Engineer: The target is the regulatory protein SoxS from Enterobacterales: MINKKEIIDDLIVWIEGNIENRLDIDTLAKKSGYSKWHLQRVFYTCTGTKIGNFIREMKLSHAANLLLKQKSQ

The starting binder is an antibody Fv: VH: EVQLVESGGGLVQPDGSLRLSCAVSGYDINLYSPMNWIRQTPGKGLEWVASVGFRDRAKYNPSVKGRITISRDGSKNTFYLQMNSLRAEDTAVYYCAKLSVINEHMTLAVWGQGTLVTVSS VL: DIQLTQSPSSLSASVGDRVTITCRASKSVFLFGSDQLNWYQQKPGRAPKLLIYAASNLQSGVPSRFSGSGSGTHFTLTISSLQPEDFATYYCQQNIFRPVTFGQGTKVEIK

How does it sit?

Analyst: Every structure and binding effect described here is computed, not measured. Numbering runs sequentially along each chain.

In CDR-H2, heavy Phe54 lies against target Glu16, Phe54, Met58 and Ser61. Heavy Arg55 pairs with target Glu57, and heavy Arg57 and Lys59 with target Asp9. CDR-H1 meets the target helix carrying His62, CDR-H3 covers target Trp14, and light Phe32 rests beside target Lys31.

Engineer: Heavy Phe54 also makes a backbone hydrogen bond to target Glu16. How should heavy Phe54Tyr rank against the start?

Analyst: Level with it in predicted binding. Tyrosine keeps that bond and all the packing except with target Ser61, so the shared ring probably does the work.

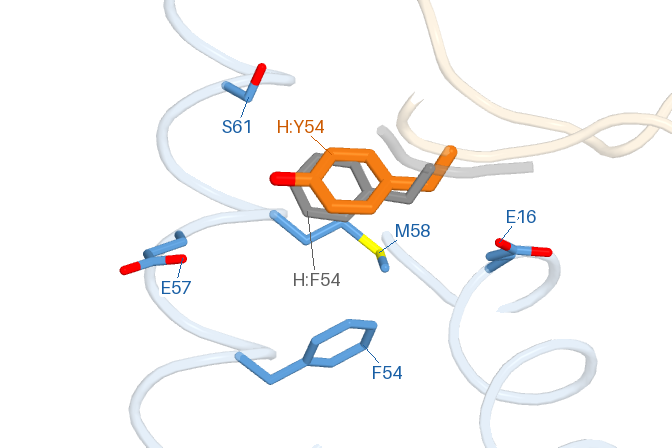
Heavy Phe54Tyr, old side chain gray and new orange, with target Glu16, Phe54, Met58 and Ser61 in blue. These views use one predicted model apiece and draw its polar contacts as dashes; the description keeps to bonds found in a majority of the models.

Engineer: Light Phe32 touches target Asp10, Leu11, Lys31 and Ser32. What is your verdict on light Phe32Asn?

Analyst: Neutral; predicted binding is flat. Asparagine hydrogen-bonds to the backbone of target Lys30 and Lys31, perhaps offsetting the lost ring and a lost salt bridge between heavy Glu104 and target Lys31.

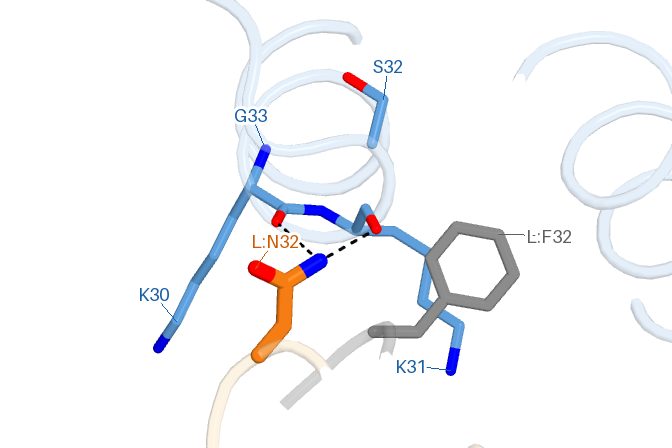
Light Phe32Asn near target Lys30, Lys31 and Ser32, with the old binder laid onto the new pose.

Engineer: Light Ile96, in CDR-L3, only grazes target Asp10. Does light Ile96Val enhance binding?

Analyst: No, modelled binding is unaltered. Valine is just as peripheral, so one carbon fewer probably matters little.

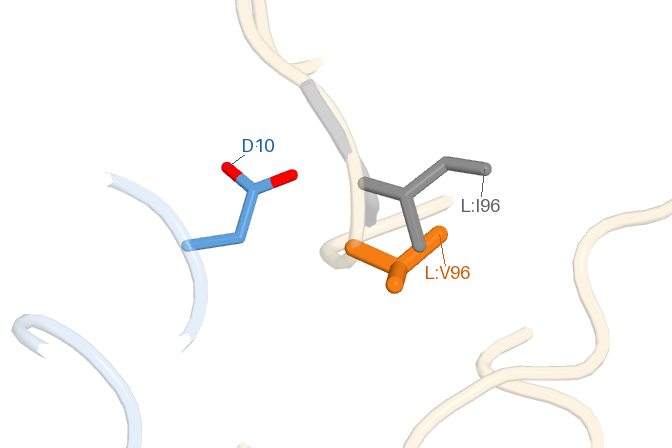
Light Ile96Val beside target Asp10.

Engineer: Heavy Arg57 forms a salt bridge with target Asp9 and leans on target Ile12. Characterise the outcome of heavy Arg57Phe.

Analyst: Impaired binding is predicted. The variant has no reliable pose to inspect, but phenylalanine cannot supply the charge pair, a plausible cause.

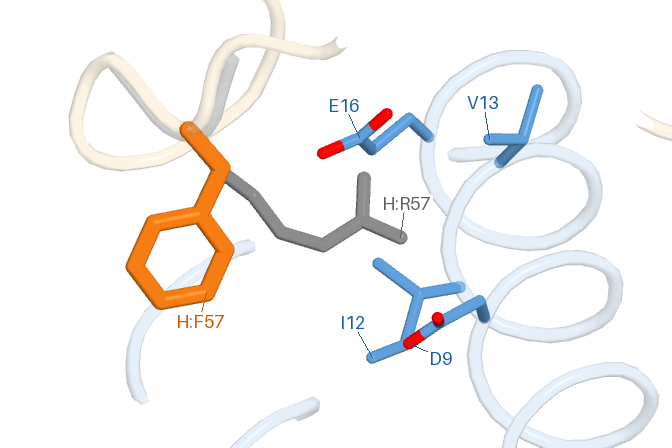
Heavy Arg57Phe with target Asp9, Ile12, Val13 and Glu16.

Engineer: Suppose heavy Phe54Val replaces the ring lying against target Glu16 and Met58. What happens?

Analyst: Binding is expected to weaken. The binder's placement becomes uncertain; valine may be too short to fill the ring's space.

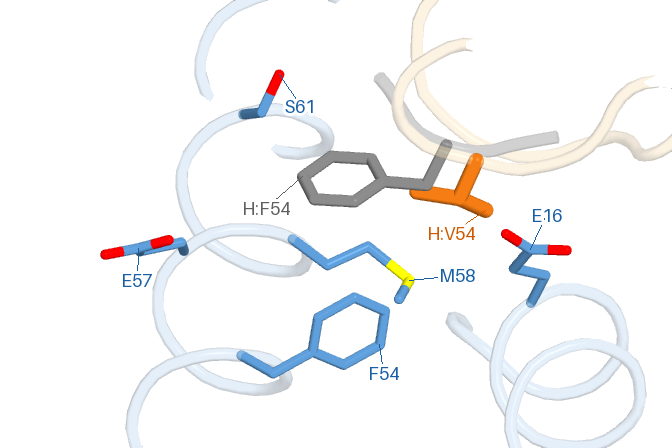
Heavy Phe54Val laid onto the earlier design's pose, with target Glu16, Phe54 and Met58.

Engineer: Heavy Lys59 touches target Asp9 and pairs with its charge. Is heavy Lys59Tyr predicted to strengthen or weaken binding?

Analyst: Neither; predicted binding stays about the same. Tyrosine trades the salt bridge for packing against target Asp9 and Val13. Target Asp10 loses light Phe32 but gains a salt bridge and backbone hydrogen bond with light Arg98. These changes may cancel.

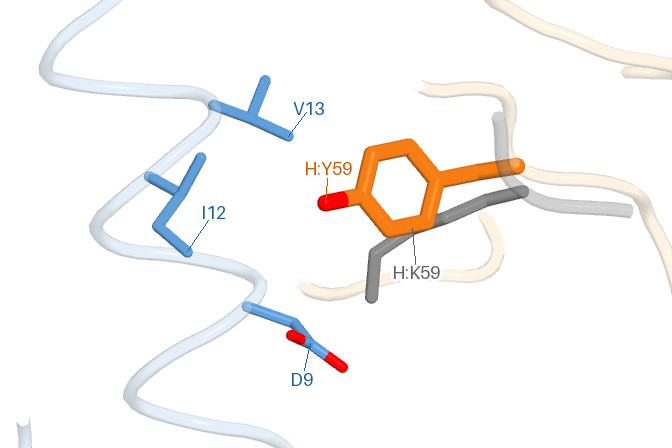
Heavy Lys59Tyr with target Asp9, Ile12 and Val13.

Engineer: How should heavy Arg57Leu, at the contact with target Asp9 and Ile12, rank against the best design so far?

Analyst: Below it in predicted binding, with no dependable pose. An aliphatic side chain apparently cannot replace the charge either.

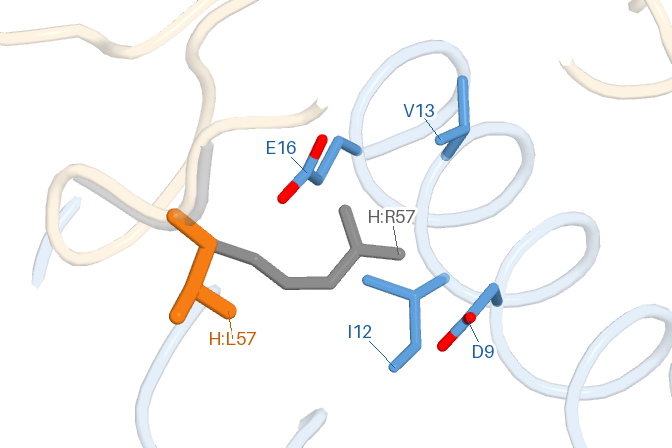
Heavy Arg57Leu with target Asp9 and Ile12.

Engineer: And your verdict on heavy Arg57Tyr, at those same contacts?

Analyst: Unfavourable; predicted binding goes down, and the pose is again uncertain. All three uncharged replacements fare worse, suggesting that arginine's pairing with target Asp9 matters.

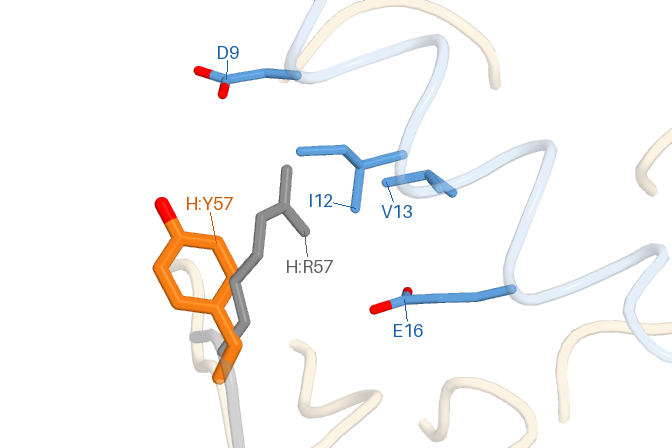
Heavy Arg57Tyr with target Asp9 and Ile12.

Engineer: Heavy Leu31, in CDR-H1, rests on target His62 and Leu66. Does heavy Leu31Ile enhance binding?

Analyst: No, it reduces computed binding. There are no trustworthy contacts to explain why, though isoleucine branches nearer the backbone and may fit this helix less well.

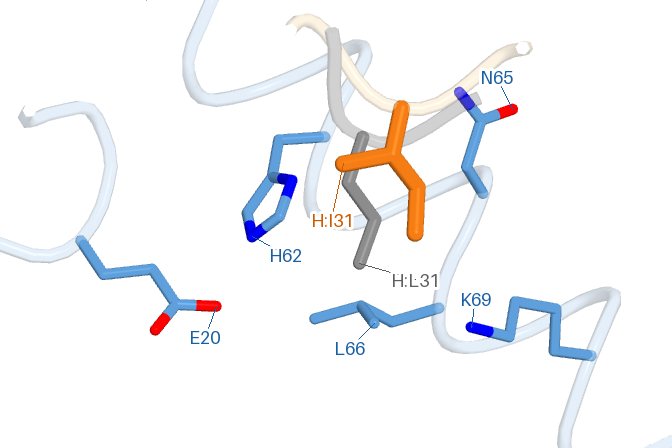
Heavy Leu31Ile with target His62, Asn65 and Leu66.

Engineer: Heavy Glu104, in CDR-H3, has packing and a backbone hydrogen bond with target Trp14, plus its salt bridge to target Lys31. Characterise the outcome of heavy Glu104Tyr.

Analyst: Improved binding is predicted, making this the best design so far. Tyrosine keeps the target Trp14 contacts, spreads across target Asn18, Asn21, Thr27 and Lys31, and hydrogen-bonds to the backbone of target Arg22. That broader fit probably outweighs the salt bridge. Light Gly33 and Arg98 also gain backbone hydrogen bonds to target Lys31 and Asp10 respectively, while light Phe32 leaves target Asp10.

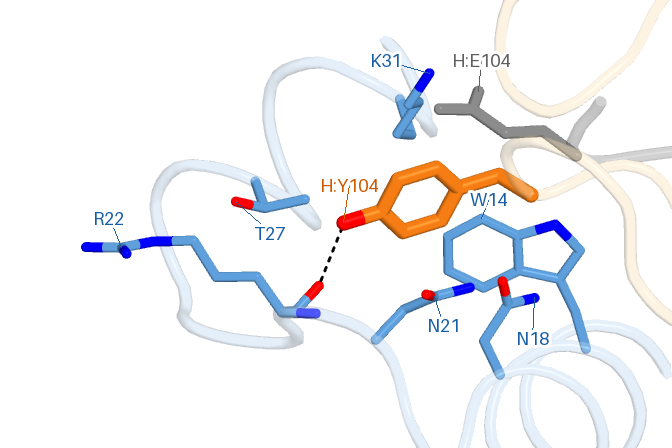
Heavy Glu104Tyr with target Trp14, Asn18, Asn21, Arg22, Thr27 and Lys31.

Engineer: With heavy Tyr104 carried forward, heavy Phe54 touches target Glu16, Met58 and Ser61. Does heavy Phe54Tyr strengthen or weaken binding here?

Analyst: Neither; the prediction is about the same. Tyrosine touches target Glu16, Phe54 and Met58, though the backbone bond to target Glu16 goes. Either ring seems to serve, and phenylalanine stays.

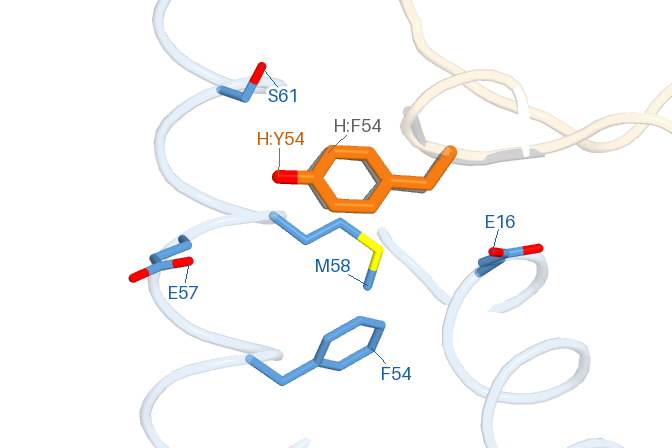
Heavy Phe54Tyr with target Glu16, Phe54, Met58 and Ser61.

Engineer: Heavy Tyr104 lies on target Trp14 and bonds to the backbone of target Arg22. Suppose heavy Tyr104Phe is introduced?

Analyst: Binding is expected to weaken. The ring keeps its packing partners, but the bond to target Arg22 disappears. Since only the hydroxyl is removed, that hydrogen bond probably contributes.

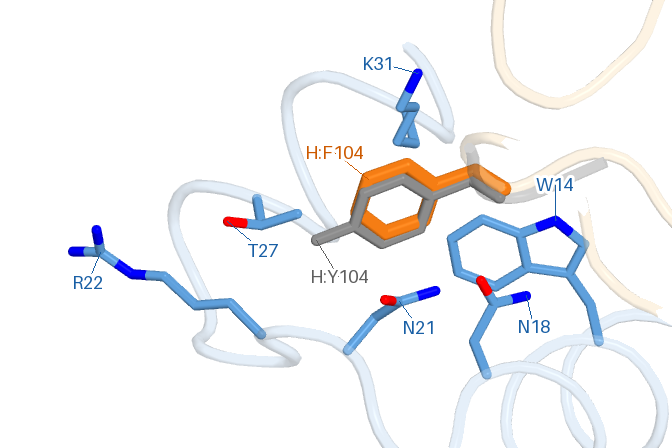
Heavy Tyr104Phe with target Trp14, Asn21 and Arg22.

Engineer: Heavy Lys59 still pairs with target Asp9. How should heavy Lys59Leu rank against the best design so far?

Analyst: Above it in predicted binding, so the mutation is kept. Leucine touches target Asp9 without a salt bridge, and heavy Arg57 now packs against that aspartate too. With arginine supplying the charge, a compact nonpolar neighbour may suit better than lysine or the bulkier tyrosine.

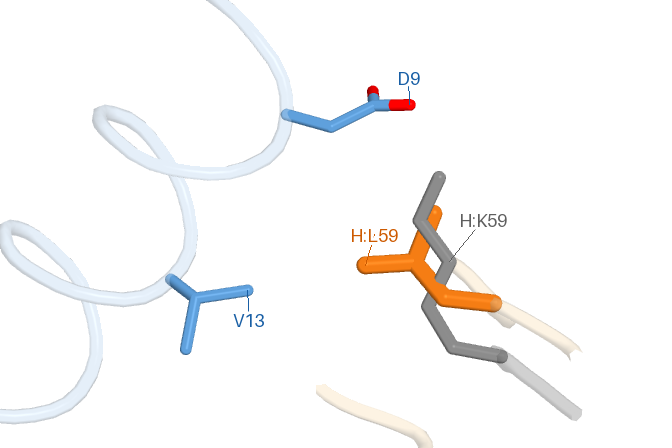
Heavy Lys59Leu with target Asp9 and Val13.

Engineer: In this design, heavy Phe54 contacts target Glu16, Phe54, Met58 and Ser61. What verdict would you give heavy Phe54Val?

Analyst: Strongly unfavourable; predicted binding falls a long way. Valine reaches only target Met58. Heavy Leu31, Pro34 and Arg57 lose packing on target His62, Glu16 and Asp9 respectively, and new contacts from heavy Tyr32 and light Ile96 do not appear to compensate. The ring probably helps seat the surrounding loops.

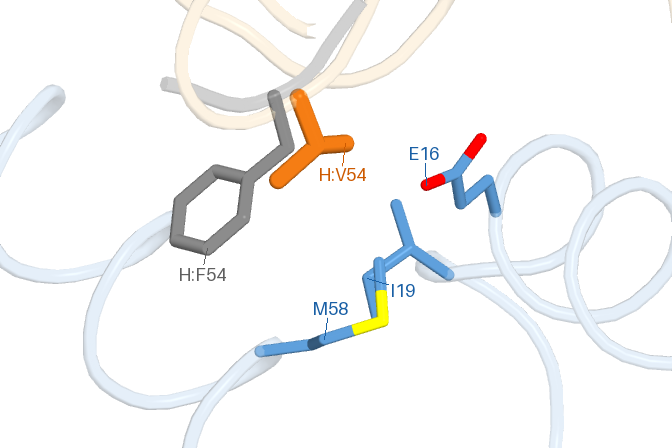
Heavy Phe54Val near target Glu16, Ile19 and Met58, with the old binder laid onto the new pose.

Engineer: Heavy Ile29, in CDR-H1, makes no consistent contact with the target. Does heavy Ile29Lys enhance binding?

Analyst: Yes, it enhances modelled binding and is carried forward. Lysine lies against target Glu20, forms a salt bridge with it, and makes a backbone hydrogen bond to target His62. Heavy Asn30 exchanges its bond to target Asn65 for bonds to the backbone of target Glu16 and Gly17 and contact with target Ile19, while heavy Phe54 leaves target Ser61. Both the charge pair and the resettled loop may help.

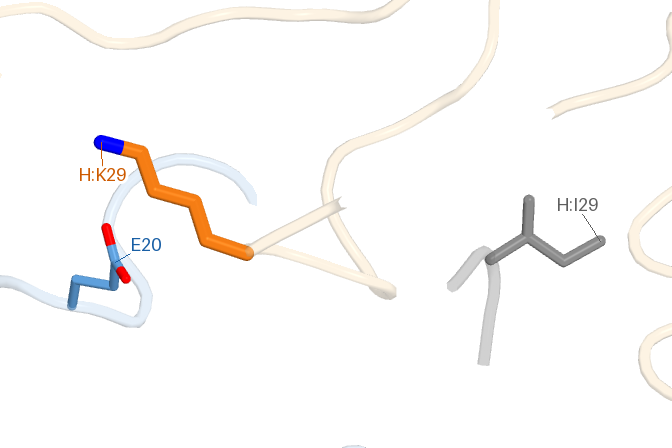
Heavy Ile29Lys near target Glu20, with the old binder laid onto the new pose.

Engineer: Heavy Leu59 rests against target Asp9. Characterise the outcome of heavy Leu59Ile.

Analyst: Unchanged binding is predicted, so leucine stays. Isoleucine keeps that contact, and heavy Pro34 picks up target Val13. This position seems tolerant of either branching pattern.

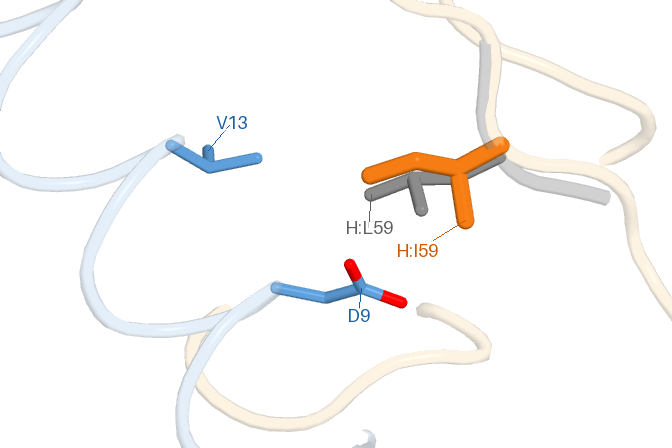
Heavy Leu59Ile with target Asp9 and Val13.

Engineer: Which design is best overall?

Analyst: The one combining heavy Glu104Tyr, Lys59Leu and Ile29Lys. It is predicted to bind far better than the start, and its interface is modelled with confidence.

Its sequence is: VH: EVQLVESGGGLVQPDGSLRLSCAVSGYDKNLYSPMNWIRQTPGKGLEWVASVGFRDRALYNPSVKGRITISRDGSKNTFYLQMNSLRAEDTAVYYCAKLSVINYHMTLAVWGQGTLVTVSS VL: DIQLTQSPSSLSASVGDRVTITCRASKSVFLFGSDQLNWYQQKPGRAPKLLIYAASNLQSGVPSRFSGSGSGTHFTLTISSLQPEDFATYYCQQNIFRPVTFGQGTKVEIK

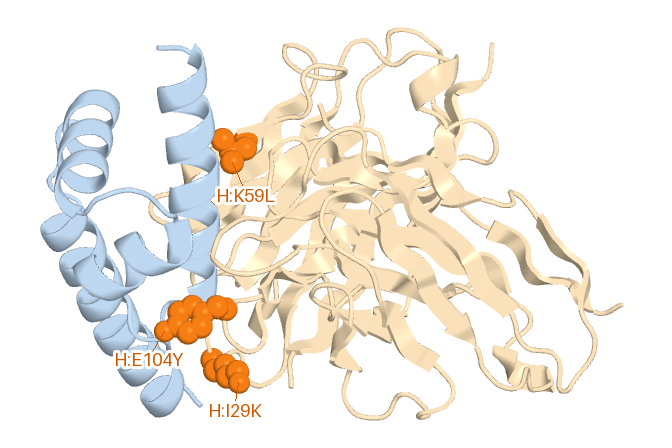
The final complex, target pale blue and binder pale orange, with side chains that differ from the start as orange spheres.

Engineer: What does this target want from a binder?

Analyst: The predictions favour an aromatic ring at heavy 54 against target Glu16 and Met58, and tyrosine at heavy 104, covering target Trp14 while bonding to the backbone of target Arg22. They favour positive charge in particular places: arginine at heavy 57 for target Asp9, and lysine at heavy 29 for target Glu20. Heavy 59 does better with leucine or isoleucine than with a second charge, and heavy 31 prefers leucine. Light 32 and 96 tolerate the replacements tried.

They argue against shrinking heavy 54 to valine, putting uncharged hydrophobic or aromatic residues at heavy 57, using isoleucine at heavy 31, or removing the hydroxyl from heavy Tyr104.